# Designing a minibinder for a clostridial MerR-type protein

The target is an HTH MerR-type domain-containing protein from Clostridia, possibly just one domain of it.

Target sequence: MIGLLPGSTIEVELSRRGIAEDLLAPMFLAGGLVLSQVAEITGLAPHTIQNWVKRGFVSPPRGKRYARDQLSRLLIINALKDSLQIESIIALCAHAGAYMGADGMSDTALYCRFTDALGALGAGIPARGAMRTAVEASLADYAEPYAGAKARLLNVLEIMLLAYSSGVLHQNAQRLLKTLDL

Starting binder sequence: SEREKLLEKLFKAFEKGKSKEEIEKIIQEFLDENADSGISAEDNKKFALSTAKGLSYVAGRNLEIKVN

Folding the sequences together gives this model.
């Protein structure tokens, strides 16, 4: 299924496992991205990105360059902000980060698991339990570092799927409403 | 690996501002050279196209790359 990589302007085959990793990794071969590149990828205005840095939602760039985890943070916020307050999104990322540790934790890893789960979920209104099944598939190869780590990530990713899907449905309803010209 | 070699070639091609057609040729040569790698042939195509798309966005070109 062709669709936008969540929080971005980039059309991809969403059902392909690992699509986010394969797309994002080559972007950082020259180091980091400058603000204009981040804006192009996310569709966010440069001043919005800079404001979010100032507000502490994403760490500041180093040498005017954004790292992969910073882009991933922006993508997560942008994907979920229509359904969740940004502070709640930040808290959700922090909650996930507590489980992954320095070696396994990153907003990039969380984002890639989220996009894999979304691709496994597919189009349409999900059947009962379908979101949980998609998240379980996304984490099938996750080796938990301690008891309960996987269960925590399952909950985080299910919330992310719900929030993203709710935002898509909301925007679809608004688009259809506009065609009635009321 | 062959994928790492492709990545380096594509990265340099985008740095030099090579045409869409030149980039497609690089990808097609990679696919042709690796056609007998069994069930991974379609995965190689998907990898090459995803890589080129990512680099295209970074370069500000947003190219629609097409290969056989």
């Amino acid at each position: 299924m062709i669709g936008l990589l969540p929080g971005s302007t980039i059309e991809v085959e969403l059902s392909r496992r690992g699509i986010a990793e394969d797309l994002l990794a080559p972007m950082f071969l020259a180091g980091g991205l400058v603000l204009s590149q981040v804006a192009e990828i996310t569709g966010l205005a440069p001043h919005t990105i800079q404001n979010w840095v100032k507000r502490g939602f994403v760490s500041p760039p180093r040498g005017k360059r954004y790292a992969r985890d910073q882009l991933s943070r922006l993508l997560i916020i942008n994907a979920l902000k229509d359904s969740l307050q940004i502070e709640s999104i930040i808290a959700l990322c922090a909650h996930a980060g507590a489980y992954m540790g320095a070696d396994g934790m990153s907003d990039t890893a969380l984002y890639c698991r989220f996009t894999d789960a979304l691709g496994a979920l597919g189009a349409g209104i999900p059947a009962r339990g379908a979101m949980r099944t998609a998240v379980e598939a996304s984490l099938a190869d996750y080796a938990e570092p301690y008891a309960g780590a996987k269960a925590r990530l399952l909950n985080v990713l299910e919330i992310m799927l719900l929030a993203y899907s709710s935002g898509v449905l909301h925007q679809n309803a608004q688009r259809l409403l506009k065609t009635l010209d009321l | 690996s062959e994928r790492e070699k492709l990545l380096e070639k594509l990265f340099k091609a985008f740095e030099k501002g090579k045409s869409k057609e030149e980039i497609e040729k690089i990808i097609q040569e990679f696919l042709d050279e690796n056609a007998d790698s069994g069930i991974s042939a379609e995965d190689n195509k998907k990898f090459a196209l995803s890589t080129a798309k990512g680099l295209s966005y970074v370069a500000g070109r947003n190219l629609e790359i097409k290969v056989n």

All structures and effects described here are computed rather than measured, so real binding may differ.

## Tyr57Asn

If the Tyr57Asn mutant were made, would it lose grip on the target?

Prediction: Yes, its grip would loosen greatly. Tyr57, on the binder's third helix, rests against the target's Ile10 and hydrogen-bonds to the backbone of neighbouring Thr9. With asparagine, no reliable bound arrangement emerges. The short, polar side chain probably cannot cover the hydrophobic Ile10. The starting design remains the incumbent, the best so far.

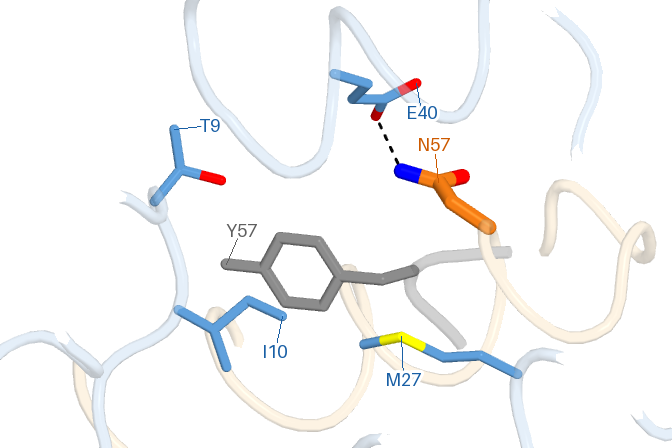
Tyr57Asn near Thr9, Ile10, Met27 and Glu40, with the old side chain gray, the new one orange and target residues blue. These views use one predicted model apiece and draw its polar contacts as dashes; a bond that most other predictions lack is treated as absent in the text.

## Lys46Asp

Would you estimate that Lys46Asp improves, impairs or maintains binding?

Prediction: It likely improves binding. Lys46, on the third helix, lies against the target's Arg16 and shares a backbone hydrogen bond with it, putting two positive side chains together. Aspartate forms a salt bridge with Arg16 instead, and the binder's Asp43 gains one too. Trading repulsion for attraction plausibly explains the gain, and this mutant becomes the incumbent.

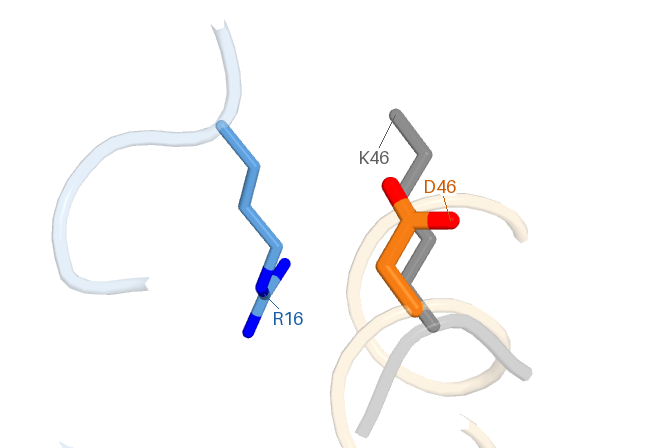
Lys46Asp beside the target's Arg16.

## Asn62His

Is the Asn62His mutant predicted to bind more strongly?

Prediction: Yes, it appears to. Asn62, in the loop after the third helix, has no lasting contact with the target. Histidine leans against the target's Glu40 and hydrogen-bonds to it, a pairing that suits a ring able to donate a hydrogen bond to a carboxylate. The change is kept.

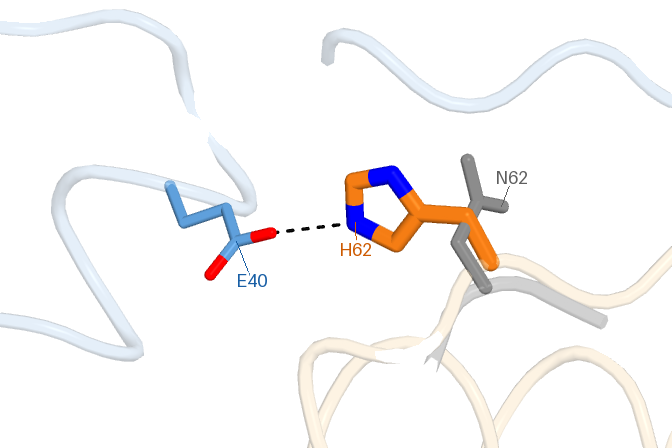
Asn62His beside the target's Glu40.

## Gly54Pro

If we introduce Gly54Pro, should we expect the binder to improve?

Prediction: No, expect a steep decline. Gly54, within the third helix, only grazes the target's Leu23 and Met27. Proline presses against both and against Pro26, but other contacts disappear: binder Asp43 with target Arg16, Ser50 with Asp22, and Lys53 with Leu23. Proline lacks the backbone NH that a helix needs, so it may distort the main binding helix. Glycine stays.

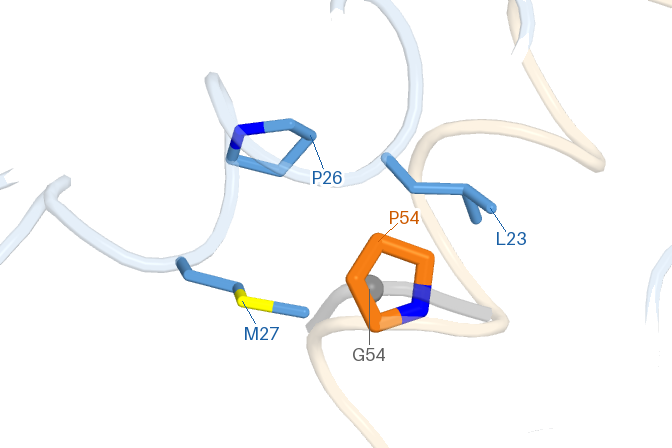
Gly54Pro with the target's Leu23, Pro26 and Met27.

## Phe47Met/Leu55Phe/Tyr57Asp/His62Gln

Would swapping the incumbent for Phe47Met/Leu55Phe/Tyr57Asp/His62Gln improve our hit?

Prediction: No, it is a major setback, with no dependable docking. All four original residues touch the target: Phe47 at Asp22, Leu55 at Pro26, Tyr57 at Ile10 and His62 at Glu40. Placing aspartate by the hydrophobic Ile10 is a reasonable suspect, given the asparagine result, but the changes cannot be judged separately. None is kept.

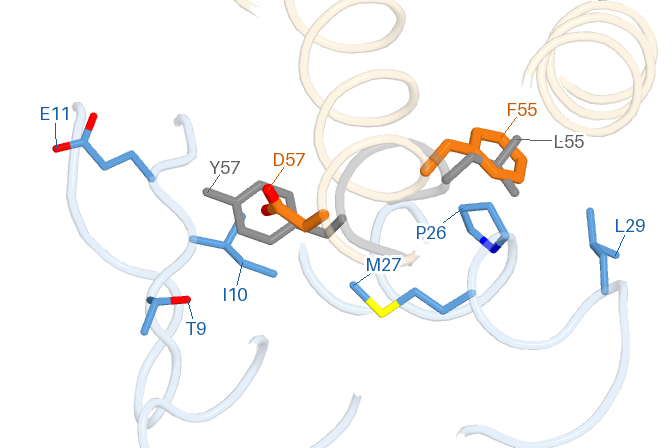
Tyr57Asp and Leu55Phe with the target's Thr9, Ile10, Glu11, Pro26, Met27 and Leu29.

## Asn34Gln

Would the Asn34Gln mutant hold the target more loosely?

Prediction: No, its grip stays about the same. Position 34 is on the binder's second helix, and neither amide side chain makes a persistent contact with the target. The incumbent stands.

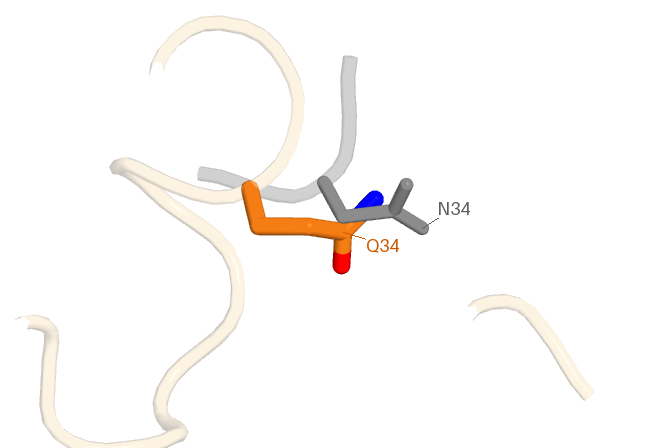
Asn34Gln, with no target residue close enough to be drawn.

## Ser50Phe/Gly60Asp

Is Ser50Phe/Gly60Asp likely to improve, impair or maintain binding?

Prediction: It likely impairs binding severely. Ser50, on the third helix, sits against the target's Asp22, while Gly60, in the following loop, brushes Glu40. The mutant finds no convincing placement. Phenylalanine may be too bulky, aspartate may repel Glu40, or the loop may need glycine's flexibility. Both changes are dropped.

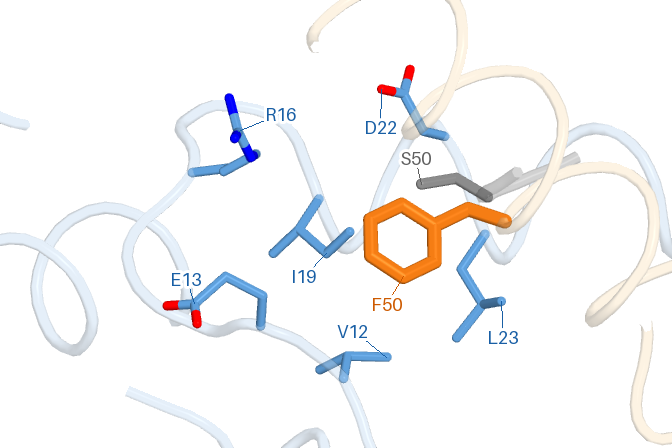
Ser50Phe with the target's Val12, Glu13, Arg16, Ile19, Asp22 and Leu23.

## Lys25Ala

Is Lys25Ala predicted to strengthen binding?

Prediction: No, it appears comparable. Neither lysine nor alanine at this second-helix position engages the target steadily, which fits the lack of effect. Lys25 is retained.

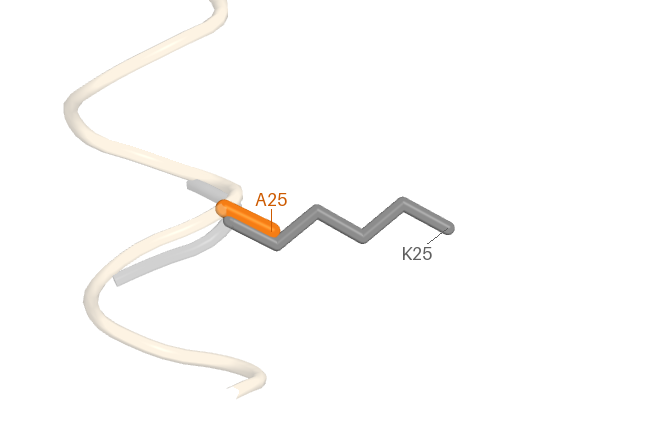
Lys25Ala, with no target residue near enough to show.

## Ser50Ala

Should we expect a better binder from Ser50Ala?

Prediction: Yes, an improvement is expected. Alanine nestles against the target's Asp22 just as serine does, so the contacts do not explain the gain. Alanine favors helices more than serine and has no hydroxyl to bury, and either property could help. This mutant is the new incumbent.

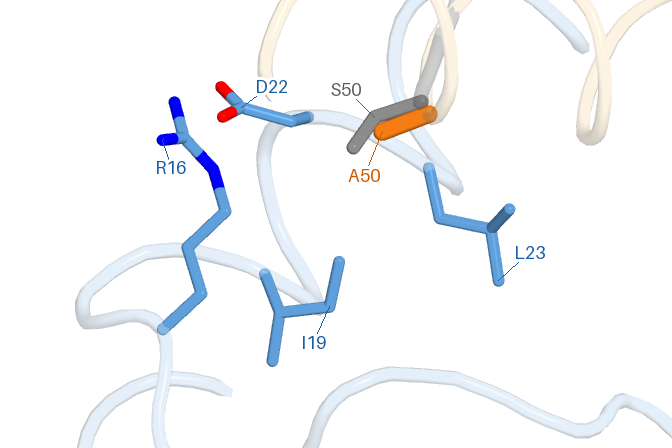
Ser50Ala with the target's Arg16, Ile19, Asp22 and Leu23.

## Leu7Gln/Tyr57Ile

Would replacing the incumbent with Leu7Gln/Tyr57Ile improve our hit?

Prediction: Yes, it is an improvement. On the first helix, Leu7 skims the target's Pro26 and Leu29, and glutamine stays similarly peripheral while also brushing Ala25. Ile57 keeps tyrosine's contact with the target's Ile10 and adds Met27. Meanwhile, binder Lys53 leaves Ile10, and His62 loses its hydrogen bond and close contact with Glu40. A better hydrophobic fit at 57 may outweigh those losses, though neither change is tested alone. Both carry forward.

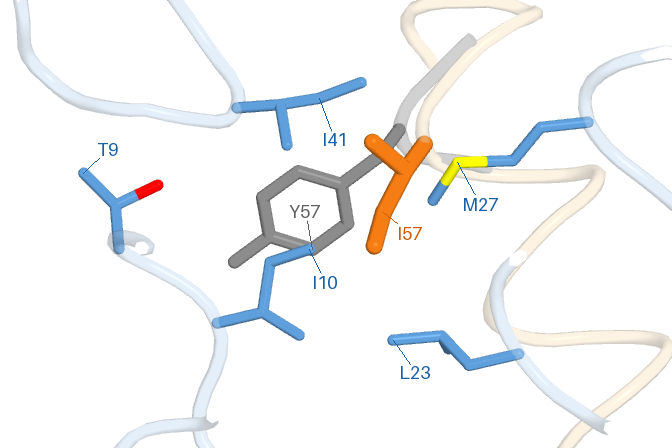
Tyr57Ile with the target's Thr9, Ile10, Leu23, Met27 and Ile41.

## Asp46Asn/Leu55Arg/Ile57Arg/His62Arg

If the Asp46Asn/Leu55Arg/Ile57Arg/His62Arg mutant were made, would it lose grip?

Prediction: Yes, its grip would loosen sharply. Asn46 still touches the target's Arg16 but forfeits the salt bridge. Arg55 stays on Pro26 and hydrogen-bonds to its backbone, Arg57 keeps Ile10 and bonds to Thr9 but gives up Met27, and Arg62 forms a salt bridge with Glu40.

The binder also shifts, taking its Arg3 away from the like-charged target Arg16. The new polar contacts perhaps fail to repay the cost of putting charges on a hydrophobic surface, but no single change can be blamed. The incumbent stays.

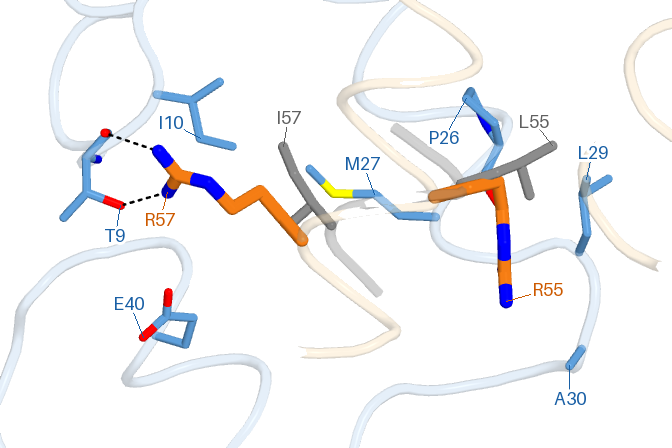
Ile57Arg and Leu55Arg with the target's Thr9, Ile10, Pro26, Met27, Leu29, Ala30 and Glu40.

## Gly54Ala

Would you expect Gly54Ala to improve, impair or maintain binding?

Prediction: It likely maintains binding. Alanine's methyl meets the target's Leu23, Pro26 and Met27, where glycine makes only glancing contact. Binder Lys53 regains Ile10, while Ile57 loses Met27, so gains and losses may cancel. The result suggests that proline's trouble here is more about the backbone than about filling the space. Gly54 is retained.

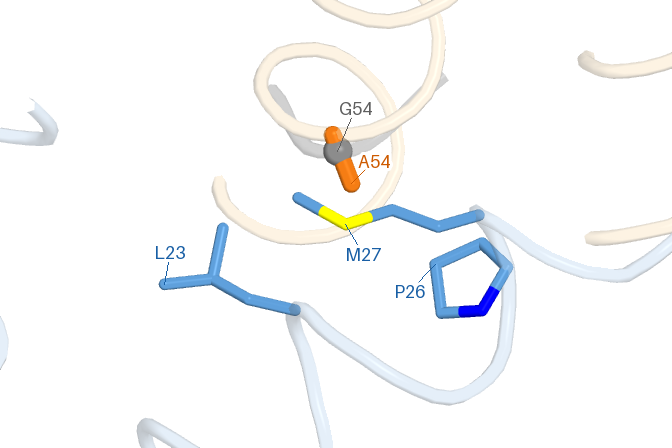
Gly54Ala with the target's Leu23, Pro26 and Met27.

## Glu8Gln/Leu31Val/Asp46Phe/Ala59Ser

Is the Glu8Gln/Leu31Val/Asp46Phe/Ala59Ser mutant predicted to bind more strongly?

Prediction: Yes, it appears stronger. Phe46 lies against the target's Arg16 without aspartate's salt bridge, and an aromatic ring can pair favorably with arginine's flat, positive tip. Gln8, on the first helix, newly grazes the target's Leu29. Positions 31 and 59, on the second and third helices, lack steady target contacts before and after. The credit belongs to the set, and all four changes are kept.

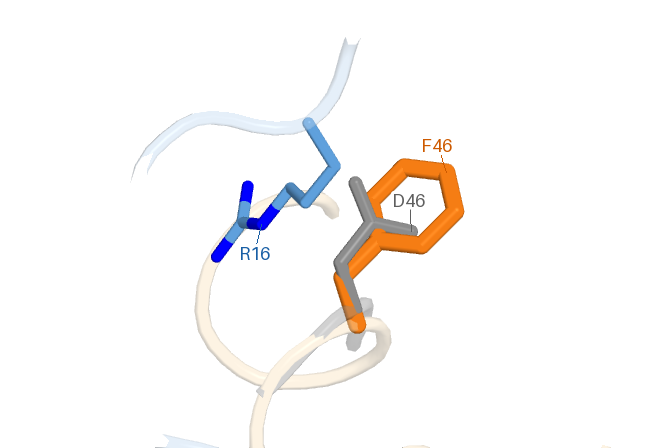
Asp46Phe beside the target's Arg16.

## Phe11Tyr

If we introduce Phe11Tyr, should the binder improve?

Prediction: No, expect no meaningful change. Either ring reaches from the first helix to cover the target's Leu29 and Ala30, and the added hydroxyl finds no new partner on the target. Phe11 stays.

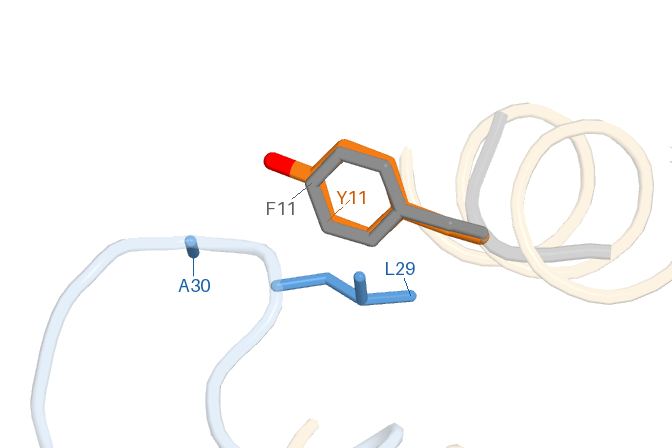
Phe11Tyr with the target's Leu29 and Ala30.

## Lys53Arg/Leu55Ala

Would trading the incumbent for Lys53Arg/Leu55Ala improve our hit?

Prediction: No, it is a lateral move, although the binder settles in a different position. Lys53 hydrogen-bonds to the target's Glu11 backbone and touches Leu23, whereas arginine bonds to Thr9 and the Glu40 backbone. Ala55 loses leucine's contact with Pro26.

Elsewhere, binder Phe11 moves from Leu29 and Ala30 onto Pro26 and Met27, Gln7 bonds to the Asp22 backbone, and Phe46 leaves Arg16. These exchanges seem to balance, and the incumbent stands.

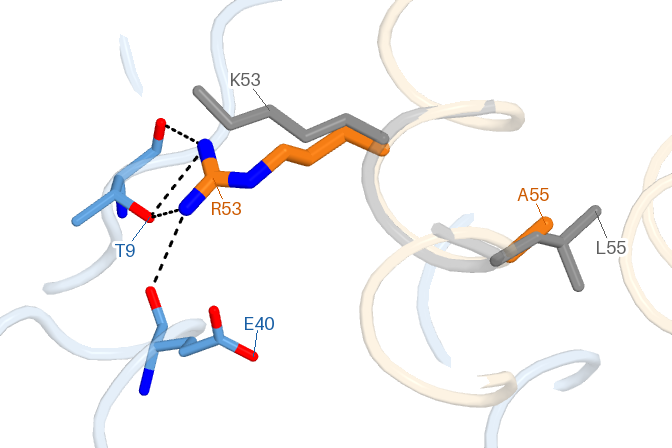
Lys53Arg/Leu55Ala with the target's Thr9 and Glu40, the old binder laid onto the new pose.

## The resulting design

The best design carries Leu7Gln/Glu8Gln/Leu31Val/Lys46Phe/Ser50Ala/Tyr57Ile/Ala59Ser/Asn62His. It is predicted to bind far better than the starting design, with a confidently modelled interface.

Final binder sequence: SEREKLQQKLFKAFEKGKSKEEIEKIIQEFVDENADSGISAEDNKFFALATAKGLSIVSGRHLEIKVN

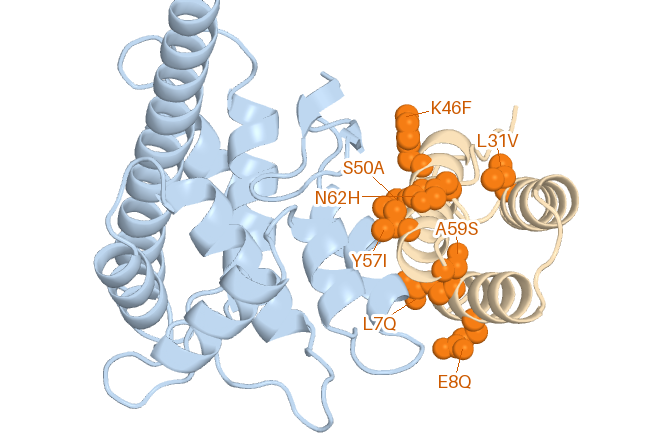
The final complex, with the target pale blue, the binder pale orange and side chains that differ from the start as orange spheres.

## What does this target want from a binder?

The predictions favor an intact third helix laying hydrophobic side chains across the target. Binder Ile57 covers Ile10 and Met27, Val58 meets Met27 and Leu33, and Thr51 and Leu55 rest on Pro26. From the first helix, an aromatic residue at 11 covers Leu29 and Ala30. Hydrogen bonds involving backbone atoms link binder Lys53 to Glu11 and Val58 to Gln37.

Near the target's Arg16, they favor acidic or aromatic partners, as in the binder's Asp43 and Phe46, over lysine at 46. Small residues suit positions 50 and 54: alanine at 50, which joins Phe47 against the target's Asp22, and glycine or alanine at 54. Histidine at 62 helps when introduced, though its bond to the target's Glu40 does not last.

The predictions argue against proline at 54 and asparagine at 57. Charge at 57, bulk at 50 and aspartate at 60 are also suspect, though each is tried only alongside other changes. Extra contacts alone are a poor guide, since they can come at the expense of the overall fit.